# Shaping a minibinder for a lysozyme inhibitor domain

The target was a C-type lysozyme inhibitor domain-containing protein from Alphaproteobacteria.

Target sequence: MKSRLFVATIISLLGSGWAVAEDAPVTYQCEVSAQQSDSSQSAPFSIEIRGAAVKLSNVSALDGNFSLIRKNDAFYVFKNKKNQGGNLNRSTGAVELYAVNAASHQMTVSINGACVEQK

Starting binder sequence: NPELERLFAEAERELAELDEETRRLYRRFRRRIRRAARRGPRAVRRAARSNGVRLFKFVFPDIADEIIREAAQ

The predicted pose of the binder on its target:
Amino acid sequence: MKSRLFVATIISLLGSGWAVAEDAPVTYQCEVSAQQSDSSQSAPFSIEIRGAAVKLSNVSALDGNFSLIRKNDAFYVFKNKKNQGGNLNRSTGAVELYAVNAASHQMTVSINGACVEQK
Amino acid sequence: NPELERLFAEAERELAELDEETRRLYRRFRRRIRRAARRGPRAVRRAARSNGVRLFKFVFPDIADEIIREAAQ
Repeated sequence: MKSRLFVATIISLLGSGWAVAEDAPVTYQCEVSAQQSDSSQSAPFSIEIRGAAVKLSNVSALDGNFSLIRKNDAFYVFKNKKNQGGNLNRSTGAVELYAVNAASHQMTVSINGACVEQK
Repeated sequence: NPELERLFAEAERELAELDEETRRLYRRFRRRIRRAARRGPRAVRRAARSNGVRLFKFVFPDIADEIIREAAQ
């Protein structure tokens, strides 16, 4: 039987804890706003926020992976390196997703949705 | 409006480490709002609907909304 150096092994579970505990994911289920009649997005989509990582699913006009660049009581704001991003209002569930052409400064994607937090 | 200028200064501190494109969007937003604020609240609300202001608001809705509210008082 190894000595109780397994106490150090049990302490190694601290690494496991930090991988699990601090950044439990928050998932939002989203529907396209009634005002949005654009065929670019009509299906429901989801937003998963895990720490500084944001993942969009079922949004074909955009890449799926973003970084969280701002978080406060009112908003999650996220962007990627392809000039795509979004903002999610934490109190109302309203979401706006966008893509911008960097050279022209024109918005090439504009998606508005209503999200509810998945419990 | 010294409160408005304080909000601009706060925004500039938060934006200092962001990419050049985002800073360009901010400067366009600032110019349009500052100009509209001299004309009055209706001018600010009209400016808030322009592309230059809308693009910045998409990226930073909380900062933009706070600045627009102050400018439109």

Every structure and binding outcome described here came from computational prediction, and none was measured.

## Binder helices 4 and 5

The first candidate made three swaps in the binder, Glu14 to Asp, Leu55 to Asp and Asp62 to Glu, which together lowered predicted affinity. They lay in helices 1, 4 and 5, respectively. Neither this candidate nor the starting design could be placed reliably on the target, so contacts could not explain the loss. The starting design remained the parent sequence, meaning the best design so far and the basis for the next candidate.

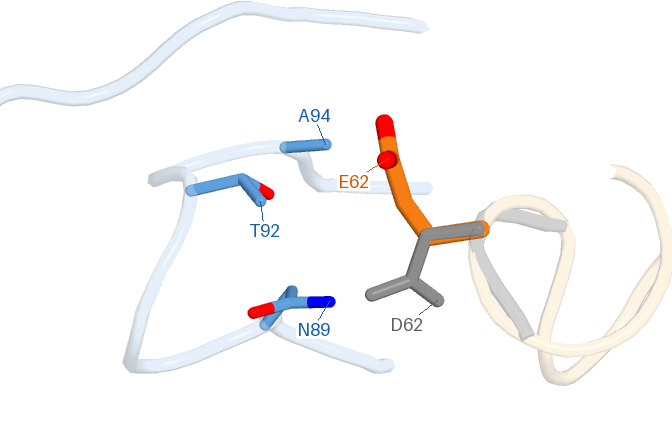
Asp62 to Glu near target Asn89, Thr92 and Ala94, with the old binder overlaid on the new pose, the old side chain gray, the new one orange and target residues blue. Each close-up shows one of several predicted models, with close polar atoms joined by dashes; some don't hold up in repeat predictions, and the text doesn't count them.

With Phe58 to Ile, Pro61 to Ile and Asp62 to Leu, predicted affinity was also reduced. These swaps put branched hydrophobic side chains into helices 4 and 5, but no dependable binding arrangement emerged.

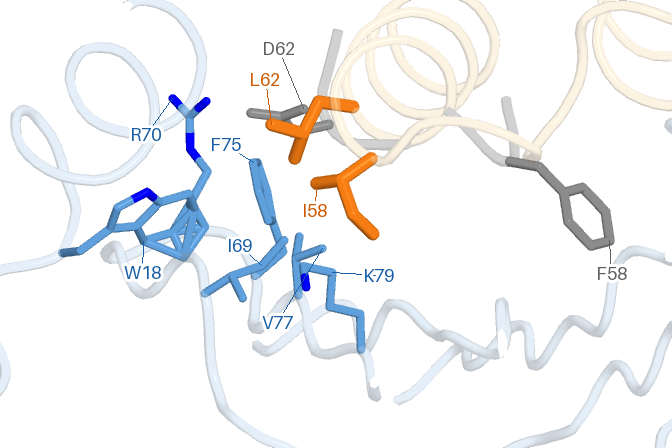
Phe58 to Ile and Asp62 to Leu, overlaid in the new pose near target Ile69, Arg70, Phe75 and Val77.

Val59 to Gly, Pro61 to Asp and Ile63 to Glu yielded a binder expected to grip the target less firmly than the parent sequence. The same region lost nonpolar side chains and gained negative charge, though the pose remained too uncertain to say which mattered.

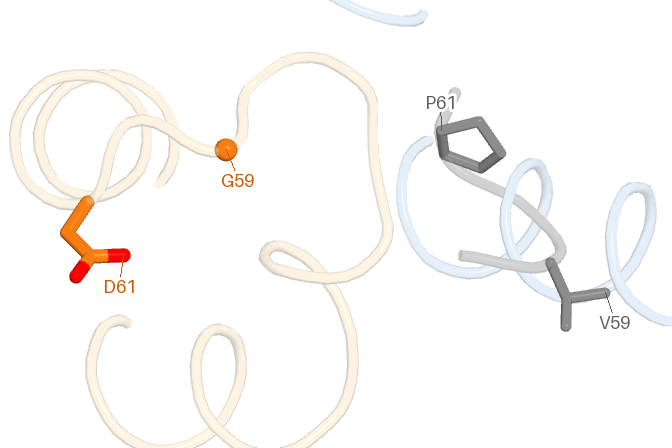
Val59 to Gly and Pro61 to Asp, overlaid in the new pose, with no target residue close enough to draw.

In the Pro61 to Trp variant, modelled binding was weaker than in the parent sequence. This lone swap replaced a compact, rigid ring at the start of helix 5 with a bulky aromatic one. There were still no trustworthy contacts to interpret.

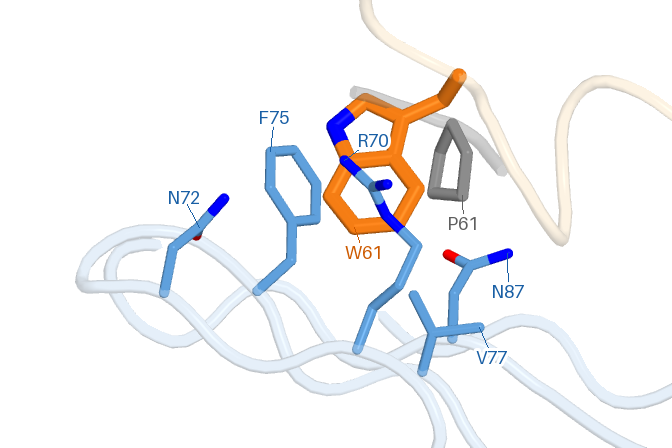
Pro61 to Trp beside target Arg70, Asn72, Phe75, Val77 and Asn87.

## The margins of the interface

Glu17 to Gln, Leu25 to Ala and Glu66 to Ala brought a predicted gain in complex formation, and this candidate became the parent sequence. The binder now took up a well-defined pose, yet Gln17 in a loop, Ala25 in helix 2 and Ala66 in helix 5 made no lasting contact with the target. Removing negative charges or altering the binder's own packing may have helped indirectly, but no single swap could be credited.

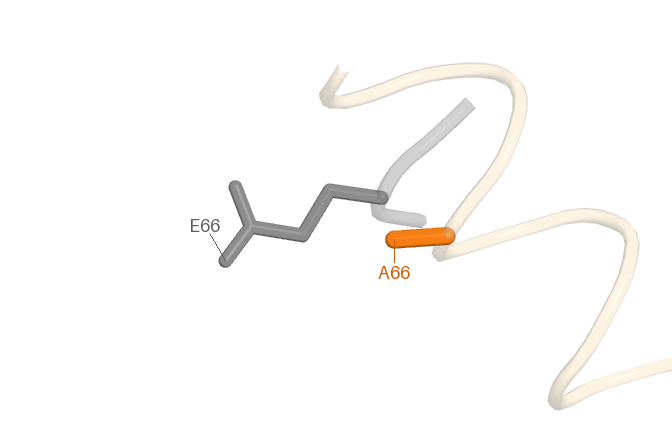
Glu66 to Ala, with no target residue close enough to draw.

Carrying Arg24 to Leu, the binder was predicted to bind about as well as the parent sequence. Arg24 in helix 2 had only grazed target His105, and leucine made no stable contact, so there was apparently little to lose in this setting. Arg24 was kept.

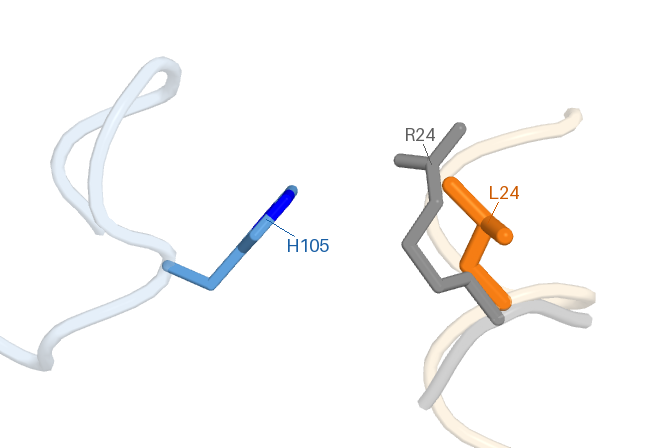
Arg24 to Leu beside target His105.

## The hydrophobic patch around target Tyr98

The swaps Ala16 to Glu, Val59 to Ile and Asp65 to Met greatly boosted predicted affinity, and all three entered the parent sequence. Binder positions 16 and 65 had no persistent target contact before or after. In helix 4, Val59 had brushed target Ile69, Arg70, Val77, Lys79 and Tyr98, whereas Ile59 settled against that tyrosine.

Elsewhere, binder Glu21 gained a hydrogen bond to target His105, binder Arg24 packed against the same histidine, and binder Leu55 met target Met107. Isoleucine's extra carbon may have seated the binder more snugly, although that swap was never tested alone.

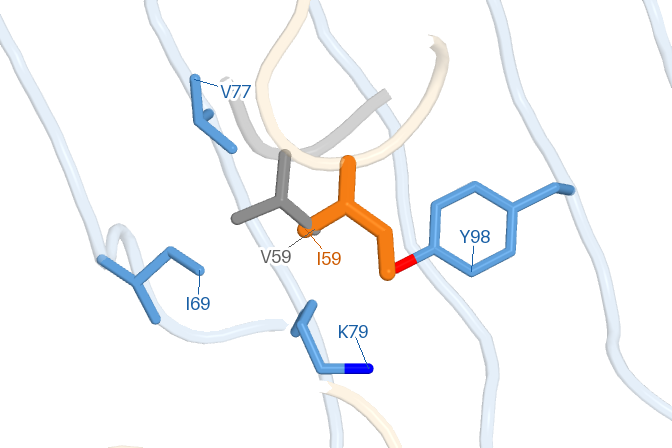
Val59 to Ile among target Ile69, Val77, Lys79 and Tyr98.

For Arg24 to Gly, Leu55 to Ile and Phe58 to Leu, predicted affinity fell below that of the new parent sequence. Gly24 gave up the contact with target His105. In helix 4, Leu55 had touched target Tyr98, Val100 and Met107, but Ile55 reached only the valine. Leu58 preserved the backbone hydrogen bond to target Asn87 and the packing with target Glu96, Tyr98 and Met107, while losing target Leu97 and Ser110.

The contacts of binder Glu21 and Ile59 also disappeared. Both helix 4 swaps stayed hydrophobic, which suggested that shape mattered too, though a helix-loosening glycine could have contributed.

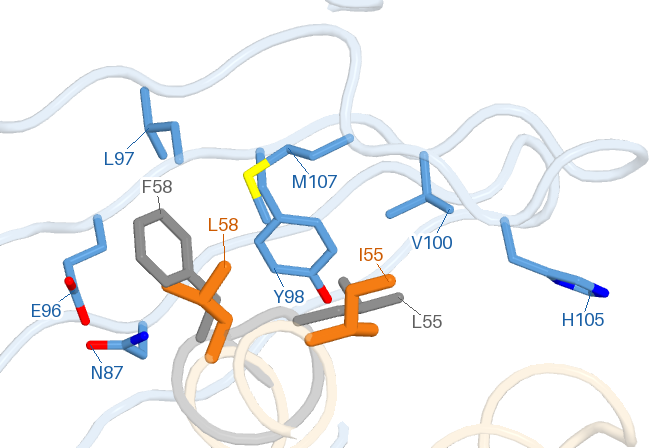
Phe58 to Leu and Leu55 to Ile near target Asn87, Leu97, Tyr98, Val100 and Met107.

## Target Arg70, Lys79 and the neighboring strands

Glu14 to Leu, Asp19 to Glu and Arg24 to Leu produced a binder predicted to hold the target far less firmly, with no reliable pose. In the parent sequence, Glu14 in helix 1 formed a salt bridge with target Arg70, and Asp19 in the following loop formed one with target Lys79. Leu14 removed a partner charge, while Glu19 kept its charge on a longer side chain. Disturbing these pairs was a plausible cause, but Arg24 now rested against target His105, so its earlier tolerance of leucine might no longer have applied.

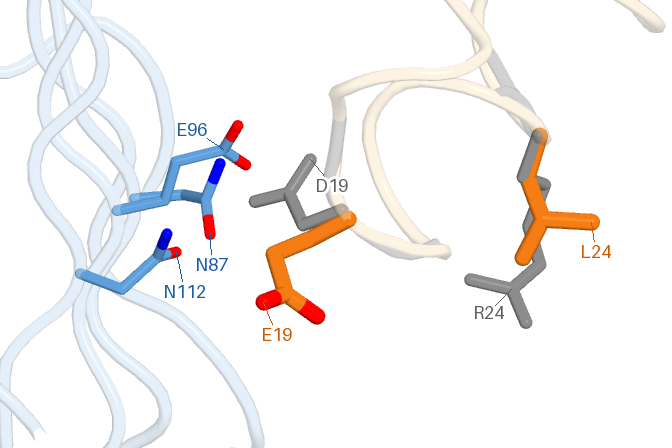
Asp19 to Glu and Arg24 to Leu, overlaid in the new pose near target Asn87, Glu96 and Asn112.

In the Pro61 to Leu variant, computed binding was much weaker than in the parent sequence. Pro61 had nestled against target Phe75 and Asn87, and with leucine the binder's placement became uncertain. Proline restricts the backbone and often suits the start of a helix, so it may have provided a geometry that a larger, more flexible residue could not.

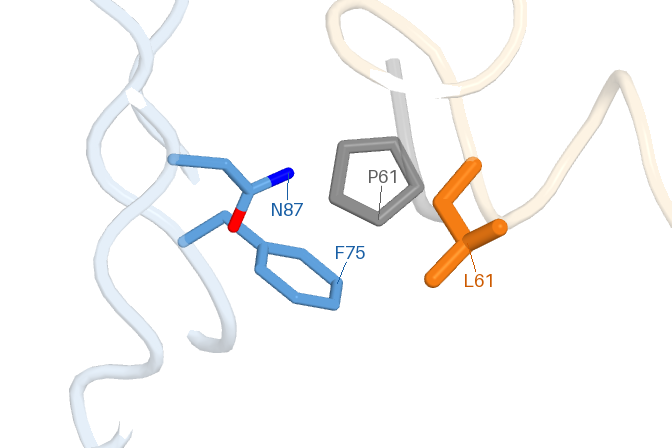
Pro61 to Leu beside target Phe75 and Asn87.

The predicted consequence of Leu18 to Ala, Ile59 to Gly and Phe60 to Tyr was a large loss of binding. Leu18 had no regular target contact, but Ile59 had leaned on target Tyr98, and Phe60, in the loop between helices 4 and 5, had lain against target Ile69, Arg70 and Val77. Glycine removed a packing side chain, and tyrosine brought a hydroxyl to a largely nonpolar spot. With no dependable pose remaining, the three effects could not be separated.

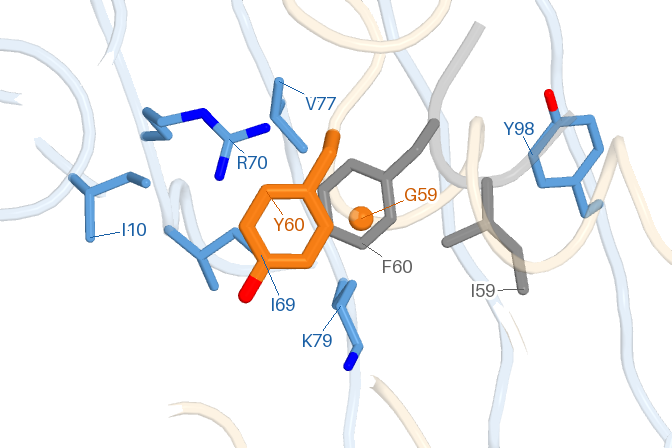
Phe60 to Tyr and Ile59 to Gly near target Ile69, Arg70, Val77, Lys79 and Tyr98.

Carrying Leu55 to Phe, Phe58 to Ala and Ile59 to Gln, the binder was expected to bind far worse than the parent sequence. Phe55 kept leucine's partners. Ala58 retained the backbone hydrogen bond to target Asn87, which needs no particular side chain, but its packing shrank to target Tyr98 alone. Gln59 left that tyrosine and formed a hydrogen bond with target Lys79.

The pose shifted, breaking the salt bridges of binder Glu14 and Asp19 and the hydrogen bond of binder Glu21. The new polar contact seemed a poor exchange for the lost packing and charge pairs.

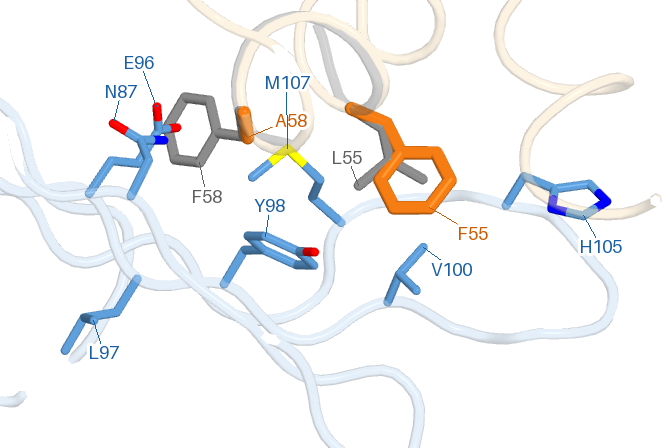
Phe58 to Ala and Leu55 to Phe near target Asn87, Glu96, Tyr98, Val100 and Met107.

## The flanks at target His105 and Asn72

The Glu21 to Gln swap left predicted affinity about the same. This helix 2 residue lost its hydrogen bond to target His105 and packed against target Asn83 and Val100 instead, while binder Arg24 picked up a hydrogen bond to the histidine. The negative charge therefore appeared dispensable, but the swap was not carried forward.

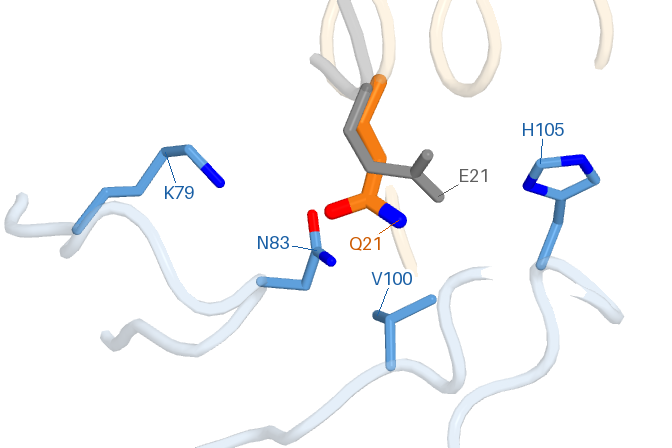
Glu21 to Gln near target Lys79, Asn83, Val100 and His105.

With Glu21 to Ile, Arg28 to Tyr and Asp62 to Tyr, predicted affinity was severely compromised, and the binder lost its defined pose. Glu21 had bonded to target His105, which binder Arg28 only skimmed. Asp62 in helix 5 had made a salt bridge with target Arg70, a hydrogen bond to target Asn72 and packing contact with target Phe75. A bulky, neutral tyrosine would struggle to replace that network, although this candidate alone could not identify the harmful swap.

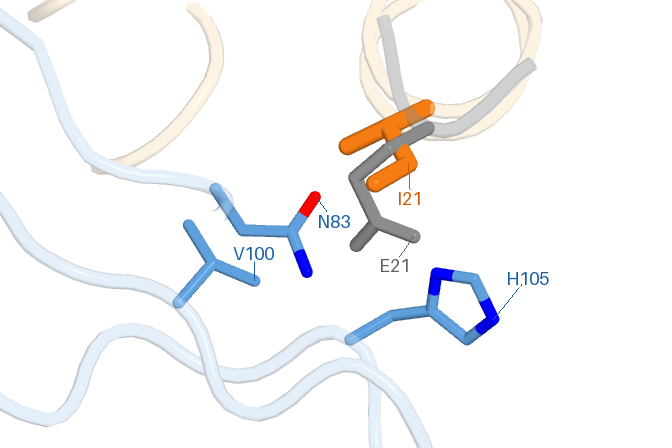
Glu21 to Ile near target Asn83, Val100 and His105.

Arg24 to Met, Asn51 to His and Phe58 to Leu gave a binder with a looser predicted grip than the parent sequence. Met24 hardly reached target His105, and His51 lost a faint contact with target Gln106. Leu58 again fell short of target Leu97 and Ser110, and the contacts of binder Glu21 and Ile59 again vanished. Seeing this pattern twice pointed toward a need for the broad phenylalanine ring, with the caveat that both candidates also replaced Arg24.

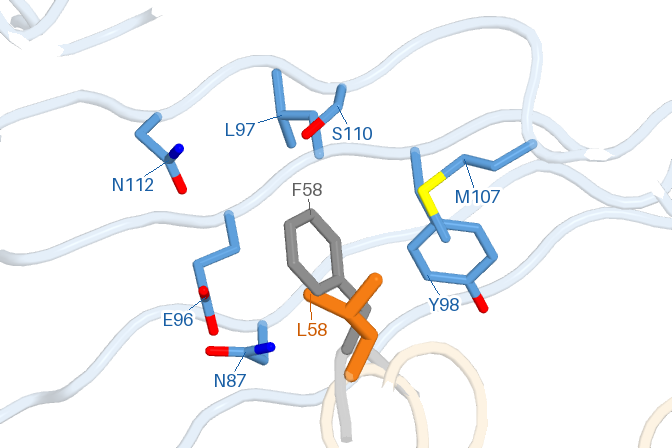
Phe58 to Leu among target Asn87, Glu96, Leu97, Tyr98, Met107 and Ser110.

In the variant combining Glu21 to Asp, Arg24 to Glu and Asp62 to Asn, the modelled association was far weaker, and no pose could be trusted. Of the binder residues engaging target His105, one was shortened and the other reversed in charge. Asn62 kept roughly the shape of aspartate but lacked the charge for a salt bridge with target Arg70. Either flank could have accounted for the loss.

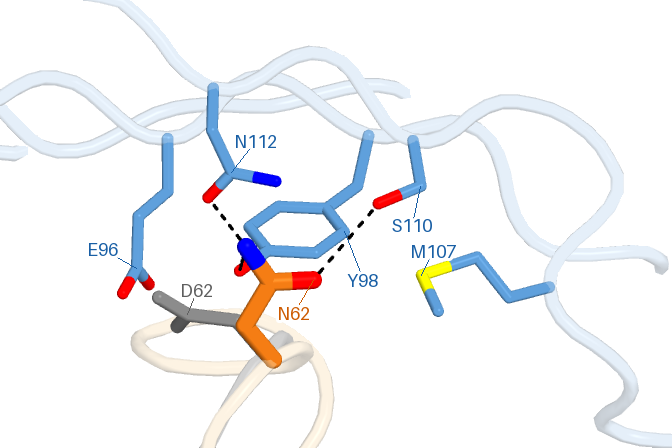
Asp62 to Asn, overlaid in the new pose near target Glu96, Tyr98, Met107, Ser110 and Asn112.

On its own, Glu21 to Ile brought a predicted gain in binding and joined the parent sequence. Ile21 gave up the hydrogen bond to target His105 and fitted against target Asn83, Val100 and Ala102, while binder Arg24 took over bonding to the histidine. Glutamine had prompted a similar rearrangement without reaching target Ala102, so a branched nonpolar side chain probably suited this small patch better.

The result also clarified the earlier candidate containing Ile21. Its large loss most likely came from Arg28 to Tyr, Asp62 to Tyr or the combination of swaps, which had masked a useful change.

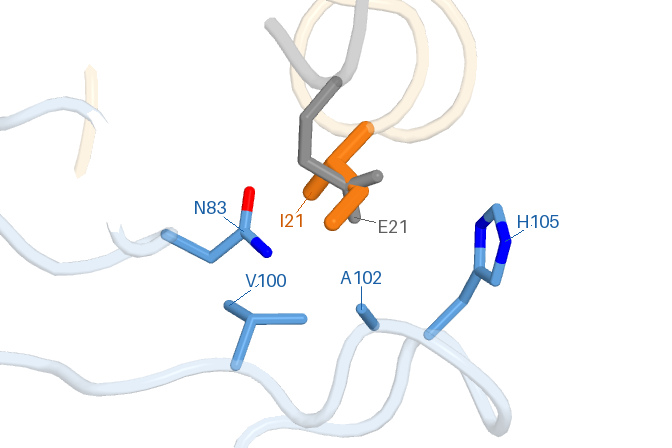
Glu21 to Ile near target Asn83, Val100, Ala102 and His105.

## The polar contacts and the start of binder helix 5

Carrying Asp19 to Ile, Arg54 to Lys and Asp62 to Asn, the binder was predicted to bind far worse than the updated parent sequence and could no longer be placed with confidence. The swaps removed the charges paired with target Lys79 and, at binder position 62, target Arg70. Arg54 in helix 4 had lain along target Met107 and formed a hydrogen bond with target Ser110, which lysine might not reproduce despite its matching charge. Every candidate that replaced Asp62 had now fared worse, though always with other swaps present.

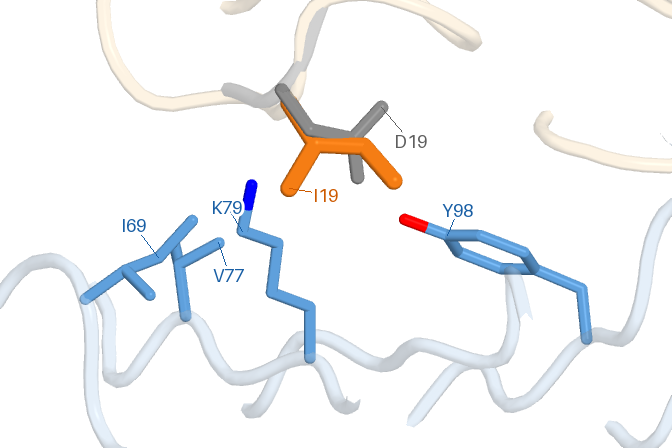
Asp19 to Ile, overlaid in the new pose near target Ile69, Val77, Lys79 and Tyr98.

The Pro61 to Val swap sharply reduced predicted affinity. Val61 still touched target Phe75 and Asn87, so the contacts did not explain the drop. Tryptophan, leucine and valine had each lost ground as lone swaps despite their different sizes, which supported the inference that proline's ring and backbone constraint were what counted.

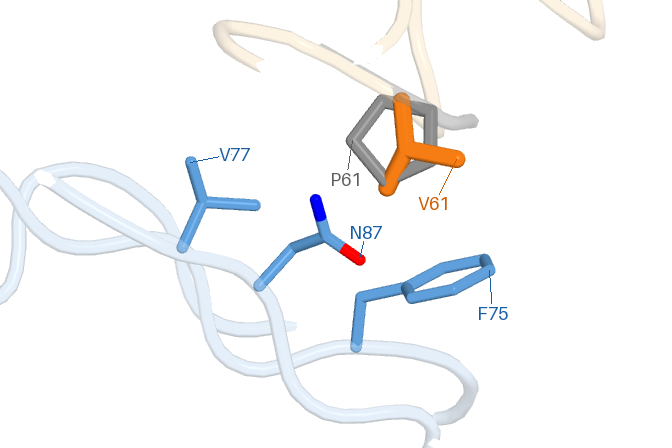
Pro61 to Val beside target Phe75, Val77 and Asn87.

## The whole interface

The best design overall was the candidate made by the lone Glu21 to Ile swap, and its predicted binding was far better than that of the starting design. It also inherited Glu17 to Gln, Leu25 to Ala and Glu66 to Ala from one step, and Ala16 to Glu, Val59 to Ile and Asp65 to Met from another.

Final binder sequence: NPELERLFAEAERELEQLDEITRRAYRRFRRRIRRAARRGPRAVRRAARSNGVRLFKFIFPDIAMAIIREAAQ

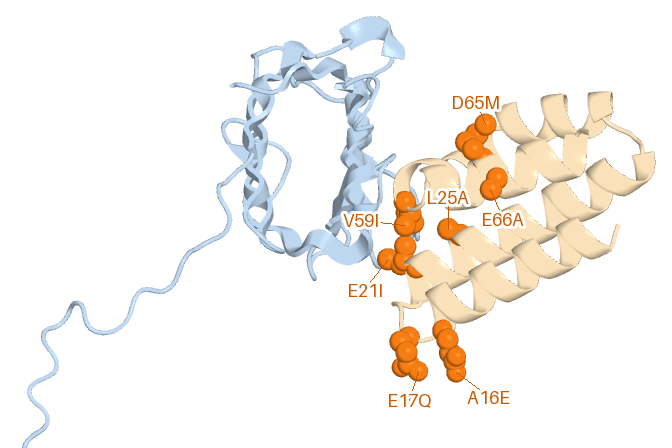
The whole final complex, with the target pale blue, the binder pale orange and side chains that differ from the start shown as orange spheres.

The predictions favored a closely fitted hydrophobic center. Binder Leu55, Phe58 and Ile59 gathered around target Tyr98, with the aromatic residue at 58 also reaching target Leu97 and Ser110 and bonding through its backbone to target Asn87. Beside them, binder Phe60 covered target Ile69, Arg70 and Val77, binder Ile63 met target Arg70, and a rigid Pro61 sat against target Phe75 and Asn87.

Around that center, they favored acidic side chains at binder positions 14 and 62 for target Arg70, and at 19 for target Lys79. A nonpolar isoleucine at binder position 21 suited the patch around target Val100 and Ala102, leaving binder Arg24 to engage target His105, while binder Arg54 met target Met107 and Ser110.

The preferences for Ile21 and Pro61 rested on single swaps and were the clearest, whereas the others were inferred from contacts and combined swaps. On that evidence, the predictions argued against replacing Pro61, shrinking the side chains at binder positions 58 and 59, or neutralizing the acids that faced target Arg70 and Lys79.